# A helical minibinder against thiamine phosphate synthase

The surface that this binder covers on thiamine phosphate synthase, from an Acidobacteriota bacterium, is built from several helical segments and their neighboring loops. Leucine, alanine, proline and phenylalanine side chains lie there among arginines and acidic residues. The binder is 63 residues long and meets this surface mainly through its second and third helices.

Target sequence: MIRYYVTDRRQGDILRFAERAIRDGVDLIQVREKDLPARQLFELVCGIRDLAKGGKTRVLVNDRLDVSLASEVEGVHLPGNGLPPDRVRPFVKLLGVSVHTIEEALAAERARADFIVFGPIFATPGKNAVGLAPLRDVVAAVKIPVLAIGGITTANAQQVLTTGASGIAAIRLFQID

Starting design: DDDDDDDDDDDDEENEIDQLLKELRAKIKKILLNDDDGGDGDDYYEQIIRKIEQVRSRMRRRR

All structures and binding effects described here are computed predictions, not measurements. Each variant makes a single change to the incumbent, the best design up to that point.

In the starting model, helix 2 of the binder runs from target residues A38 and R39, past R64, L65 and D66, to L83, R87 and F91. Helix 3 returns from the target's P90 and F91 across L69, A70 and E72 to F42.

## The edge at target R39

Taken on its own, I to Y at position 17 is predicted to disfavor binding strongly. The binder's I17, in helix 2, rests against target R39, whereas the tyrosine finds no lasting contact and the binder shifts on the target. The aliphatic stem of an arginine can support a compact hydrophobic neighbor, and a larger, rigid ring may not fit in the same place.

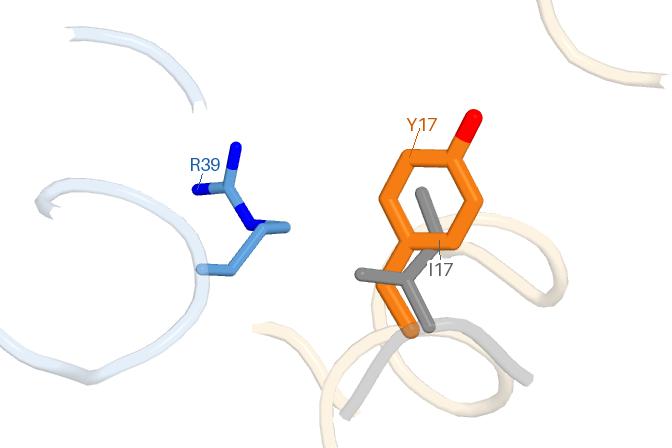
I to Y at position 17 near target R39, with the old side chain in gray, the new one in orange and the target in blue. In every panel, a dashed line is a polar contact in that particular model; the text goes by what most predictions agree on, which may be fewer bonds.

Relative to the incumbent, E to D at position 14 is expected to bind about the same, and it is not kept. The binder's E14 lies in a loop against target R39. The shorter aspartate keeps that contact and adds a salt bridge to the same arginine. An ion pair on a mobile loop may gain little over the interactions that both charges already have with water.

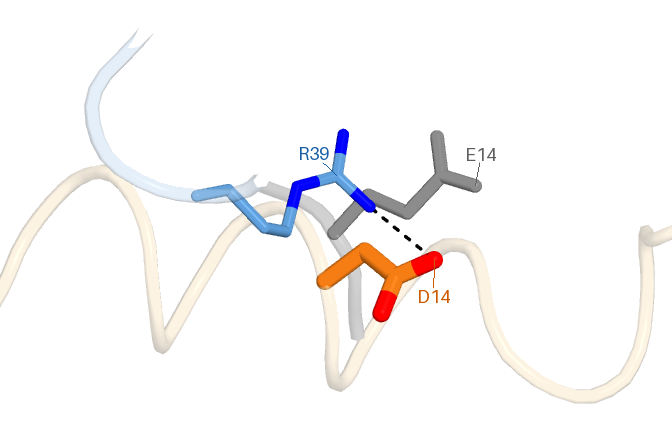
E to D at position 14, beside target R39.

## The end of helix 3, near target E72 and F42

For the variant with R to L at position 56, predicted binding deteriorates sharply. The binder's R56 hydrogen-bonds to the backbone of target L69 and lies against target E72. With leucine, the binder can no longer be placed reliably on the target. A leucine side chain is shorter and cannot donate a hydrogen bond, which suggests that the reach and polar tip of arginine help to position helix 3.

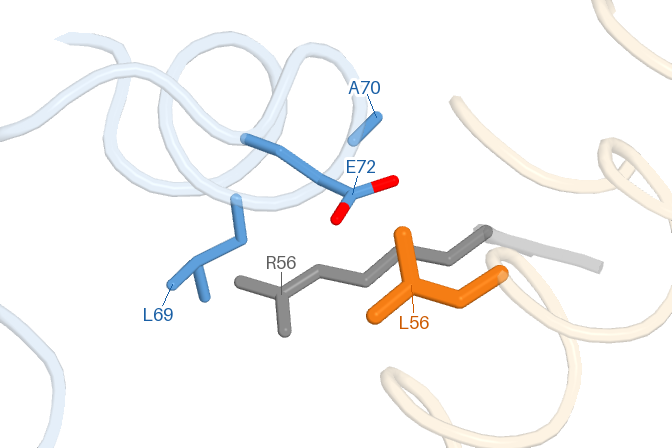
R to L at position 56, with target L69, A70 and E72.

Modelled in complex with the target, the variant with M to I at position 59 is seemingly a stronger binder, and it becomes the incumbent. Methionine contacts target F42, and isoleucine keeps that contact while also meeting target A70. The branched side chain plausibly fits between these nonpolar residues more snugly, and it has less flexibility to lose on binding.

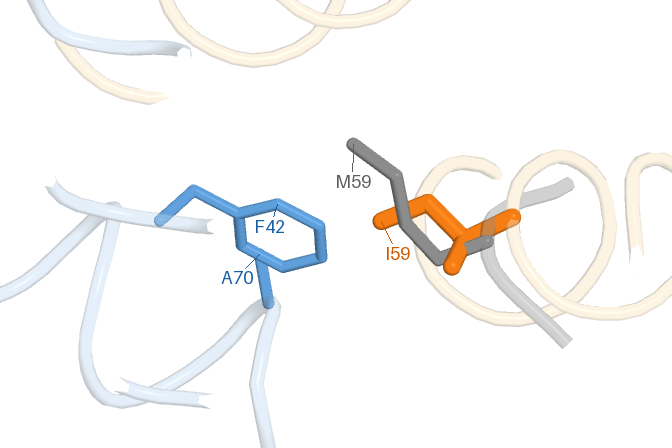
M to I at position 59, with target F42 and A70.

By itself, R to I at position 63 appears binding-neutral in the prediction, so the arginine stays. This terminal binder residue sits close to the positive charge of target R49. Isoleucine removes the possible repulsion but makes no stable contact of its own. A free chain end may be able to move enough that the repulsion costs little.

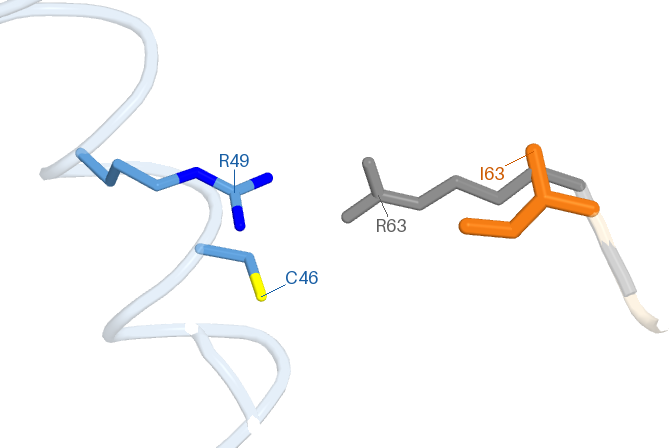
R to I at position 63, with target C46 and R49.

## Helix 2 against target A38 and F42

Compared with the incumbent, which now carries I59, L to K at position 21 is predicted to bind far worse. The binder's L21 nestles against target A38, F42 and V67, and the lysine variant has no well-defined bound arrangement. All of these partners are nonpolar, so a likely cost is the burial of a charge where leucine supplied a hydrophobic surface.

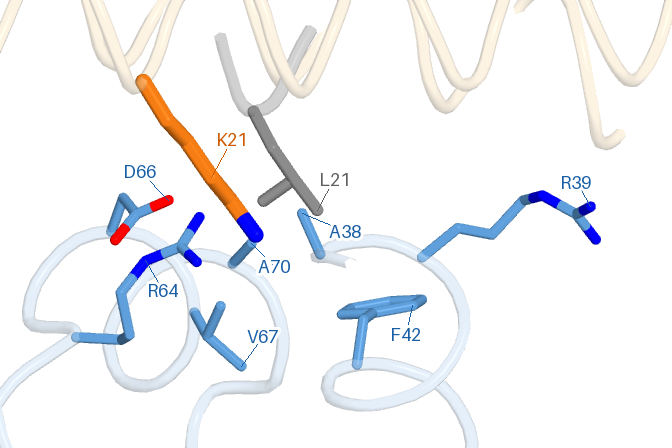
L to K at position 21, with the variant superimposed on the earlier design's pose, among target A38, R39, F42, R64, D66, V67 and A70.

When I to Y at position 17 is made in the I59 background, computed binding deteriorates. Here I17 contacts both R39 and F42 of the target, and tyrosine holds on to neither. The contact between binder I59 and target A70 also disappears, so a poor fit on one helix seems able to disturb the seating of the other.

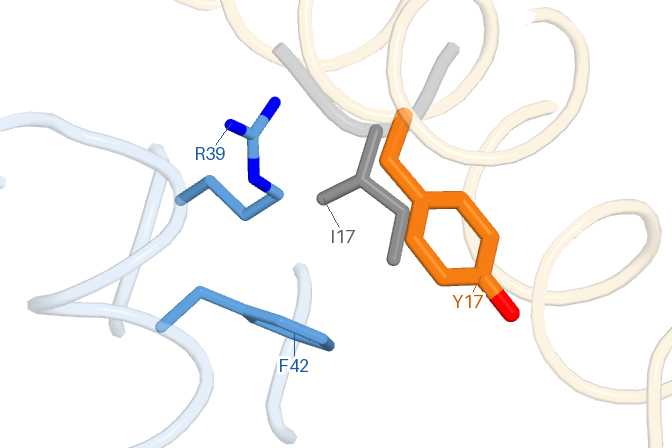
I to Y at position 17, with target R39 and F42.

The variant with L to A at position 21 is, as modelled, a much weaker binder. Its placement on the target becomes uncertain, and a methyl group is probably too short to replace leucine against target A38, F42 and V67. Since alanine carries no charge, charge alone cannot explain both results at this position. Together they suggest a need for a side chain that is both nonpolar and large enough to fill the site.

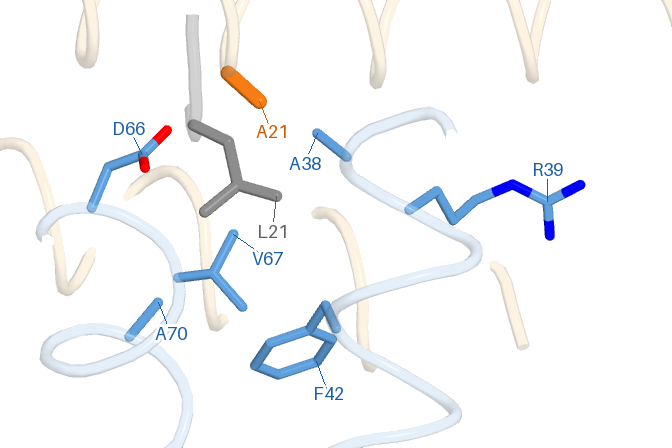
L to A at position 21, with target A38, R39, F42, D66, V67 and A70.

## The connecting loop and the charged rim

In isolation, D to E at position 35 is predicted to be neutral for binding. The binder's D35, in the loop between helices 2 and 3, only grazes target R87. Glutamate carries the same charge on a longer arm yet settles on no target residue, so little is lost or gained.

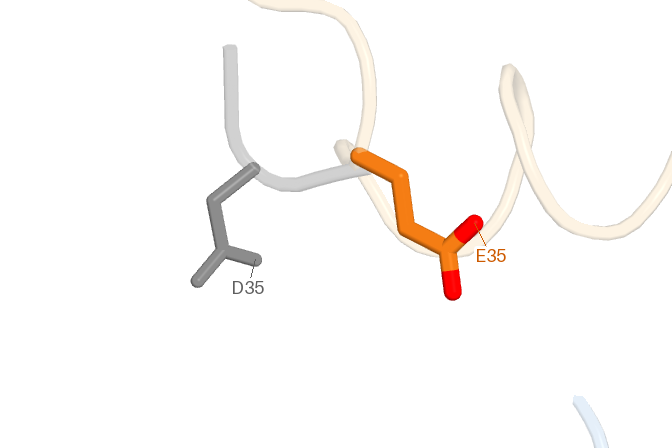
D to E at position 35, with the old binder superimposed on the new pose and no target residue near enough to be drawn.

Against the same incumbent, D to Y at position 35 is expected to bind about equally well, and it is not adopted. The tyrosine lies against target R87, and its backbone forms a hydrogen bond with that residue. Aromatic rings often pair well with arginine, but these added contacts bring no evident benefit and do not explain the result.

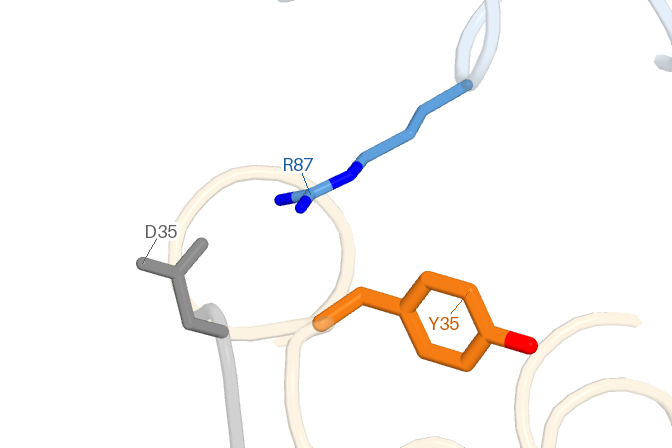
D to Y at position 35, beside target R87.

With R to K at position 63, modelled binding persists essentially unchanged. Lysine keeps the positive charge but has no regular contact with the target, whereas arginine approaches target R49. Neither a hydrophobic nor a basic replacement makes a clear difference, which suggests that the binder's last side chain contributes little.

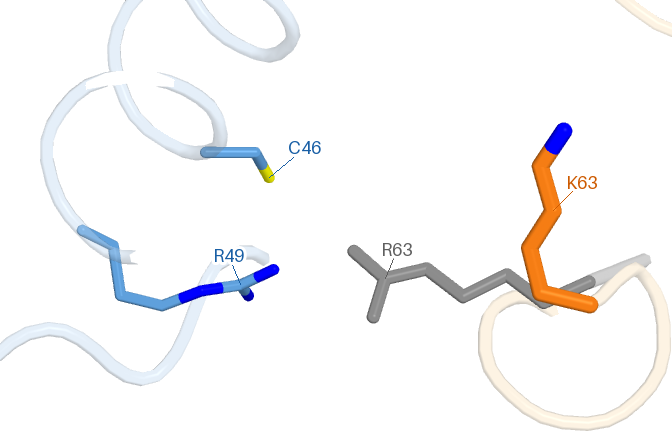
R to K at position 63, with target C46 and R49.

In the modelled complex, the variant with R to I at position 60 seems a weaker binder. The binder's R60 forms a salt bridge with target E72, and isoleucine gives it up without gaining another contact. This ion pair may matter more than the one gained at position 14 because it projects from a helix, one turn from binder R56, which meets the same glutamate.

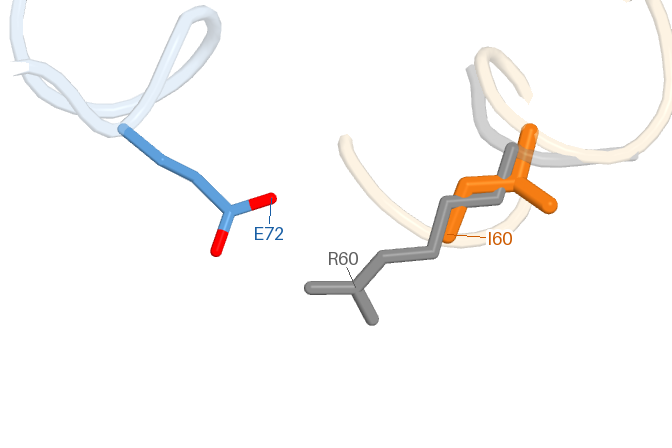
R to I at position 60, opposite target E72.

## Helix 3 over target F91 and L69

Taken alone, I to W at position 48 is predicted to disfavor binding heavily. The binder's I48 sits against target F91, and with tryptophan no dependable binding geometry emerges. Although an aromatic residue might seem a natural partner for phenylalanine, binder Y45 and I49 also lie around that ring, and there is probably too little room for an indole.

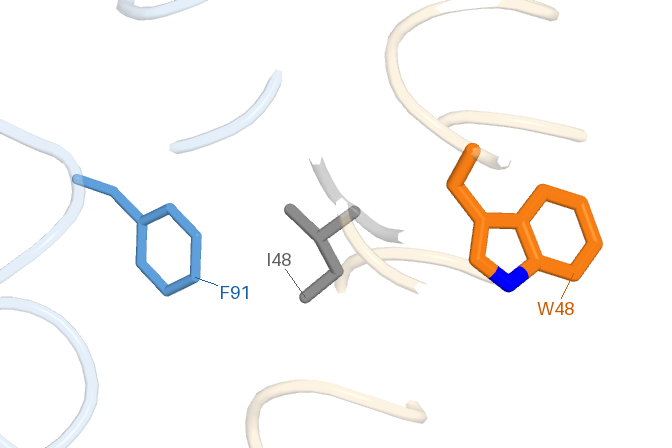
I to W at position 48, with the variant superimposed on the earlier design's pose, beside target F91.

Relative to the incumbent, I to V at position 52 is predicted to bind better, and it is carried forward together with I59. Valine is one carbon smaller and keeps isoleucine's contact with target L69, while binder V55 and I59 both lose contact with target A70. The contacts do not account for the gain. A smaller side chain might let the helix settle with less strain, but that is conjecture.

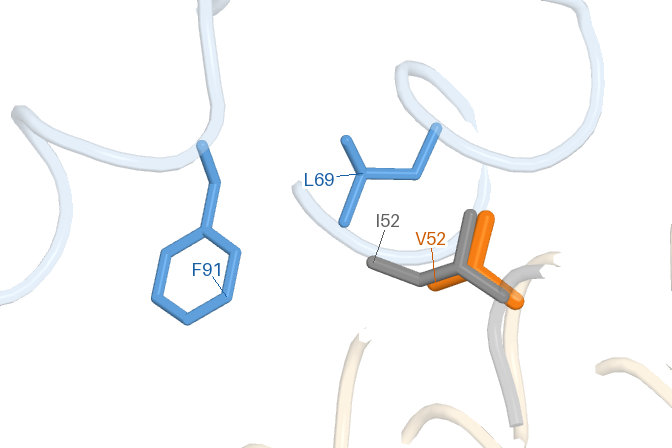
I to V at position 52, with target L69 and F91.

## The flanks of the interface and the acidic N terminus

For D to Y at position 35, made now in the incumbent with V52 and I59, predicted binding stays about level. In this background D35 forms a salt bridge with target R87, which the tyrosine merely brushes. Contacts at this loop position thus come and go with no clear consequence, and the aspartate is retained.

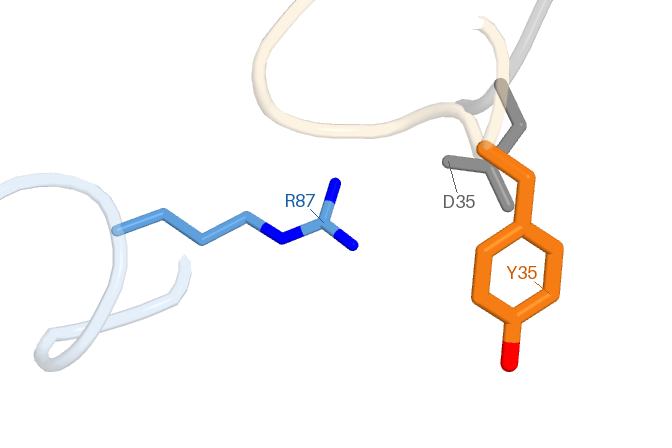
D to Y at position 35, near target R87.

Modelled with the target, the variant with Y to I at position 44 is seemingly no different as a binder, and the incumbent stands. Although the position belongs to helix 3, neither side chain engages the target consistently, which probably explains the tolerance.

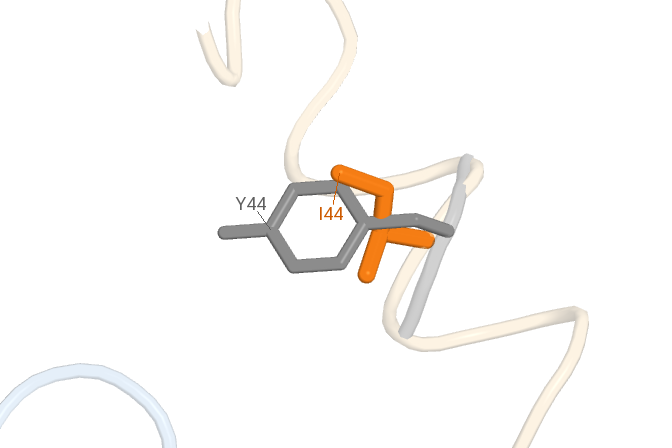
Y to I at position 44, with no target residue close enough to be shown.

As a single change to this incumbent, I to Y at position 17 is predicted to disfavor binding. I17 now makes only glancing contact with target R39 and F42, and tyrosine again secures no partner. With so little contact to lose, the penalty may come mostly from accommodating the ring, a reading that fits all three backgrounds.

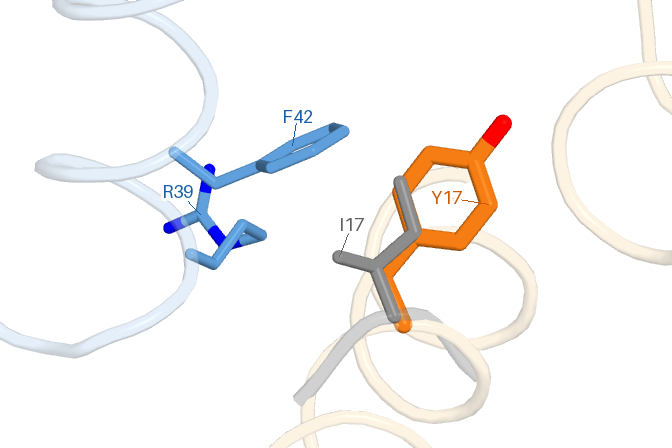
I to Y at position 17, near target R39 and F42.

Set against the incumbent, Y to L at position 45 is expected to bind worse. The binder's Y45 spans target P90 and F91, whereas leucine reaches only F91. The backbone hydrogen bond from binder L32 to target R87 is lost as well. A flat aromatic face suits a proline ring, and that pairing may also help to seat the neighboring end of helix 2.

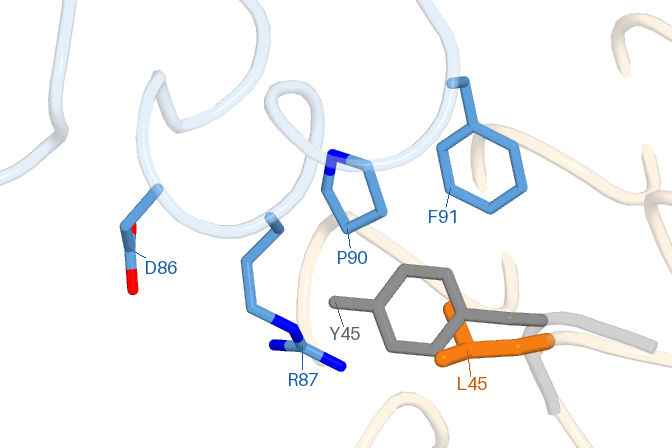
Y to L at position 45, with target D86, R87, P90 and F91.

For the variant with D to F at position 7, computed binding remains much the same, and the change is not kept. The position lies in the binder's acidic first helix, where neither residue maintains contact with the target. A large hydrophobic side chain presumably adds nothing without a surface to cover.

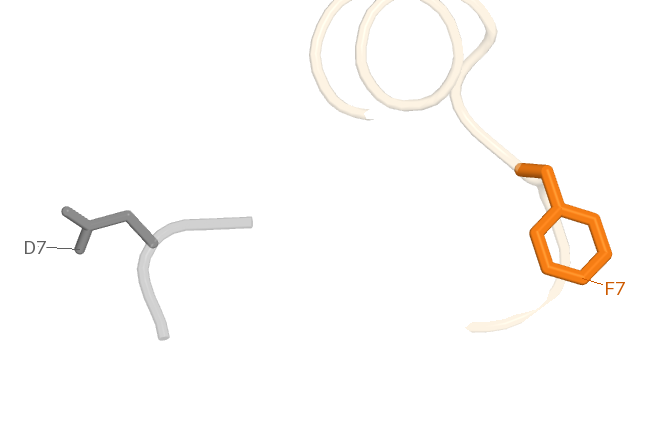
D to F at position 7, with the old binder superimposed on the new pose and no target residue within drawing range.

## The interface as a whole

The best design overall carries M to I at position 59 and I to V at position 52. It is predicted to bind better than the starting design, and its interface is modelled with confidence.

Final design: DDDDDDDDDDDDEENEIDQLLKELRAKIKKILLNDDDGGDGDDYYEQIIRKVEQVRSRIRRRR

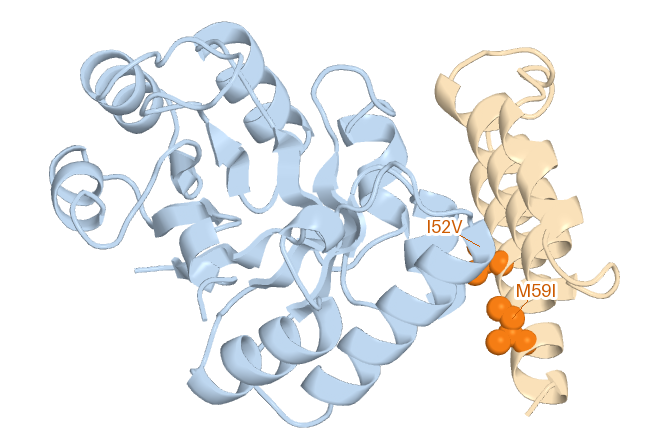
The final complex, with the target in pale blue, the binder in pale orange and the changed side chains, V52 and I59, as orange spheres.

The predictions favor a binder that covers the target's nonpolar residues with side chains of closely matched size. Around target A38 and F42, they prefer leucine at binder position 21, isoleucine over methionine at 59, and isoleucine over tyrosine at nearby 17. Around target L69, P90 and F91, they prefer valine at 52, isoleucine at 48 and the aromatic tyrosine at 45. Binder L24, I28, L32, L33 and I49 extend this hydrophobic face, and D18 hydrogen-bonds to the backbone of target R39, although no variant tests these positions.

Among polar contacts, the predictions favor arginine at binder position 56, which reaches the backbone of target L69, and at 60, which pairs with target E72. Binder positions 7, 14, 35, 44 and 63 are indifferent to the replacements tried, even where a new contact appears. The changes to avoid, on the computed evidence, are bulky rings at 17 or 48, a charged or very small residue at 21, loss of the ring at 45, and aliphatic replacements for the arginines at 56 and 60.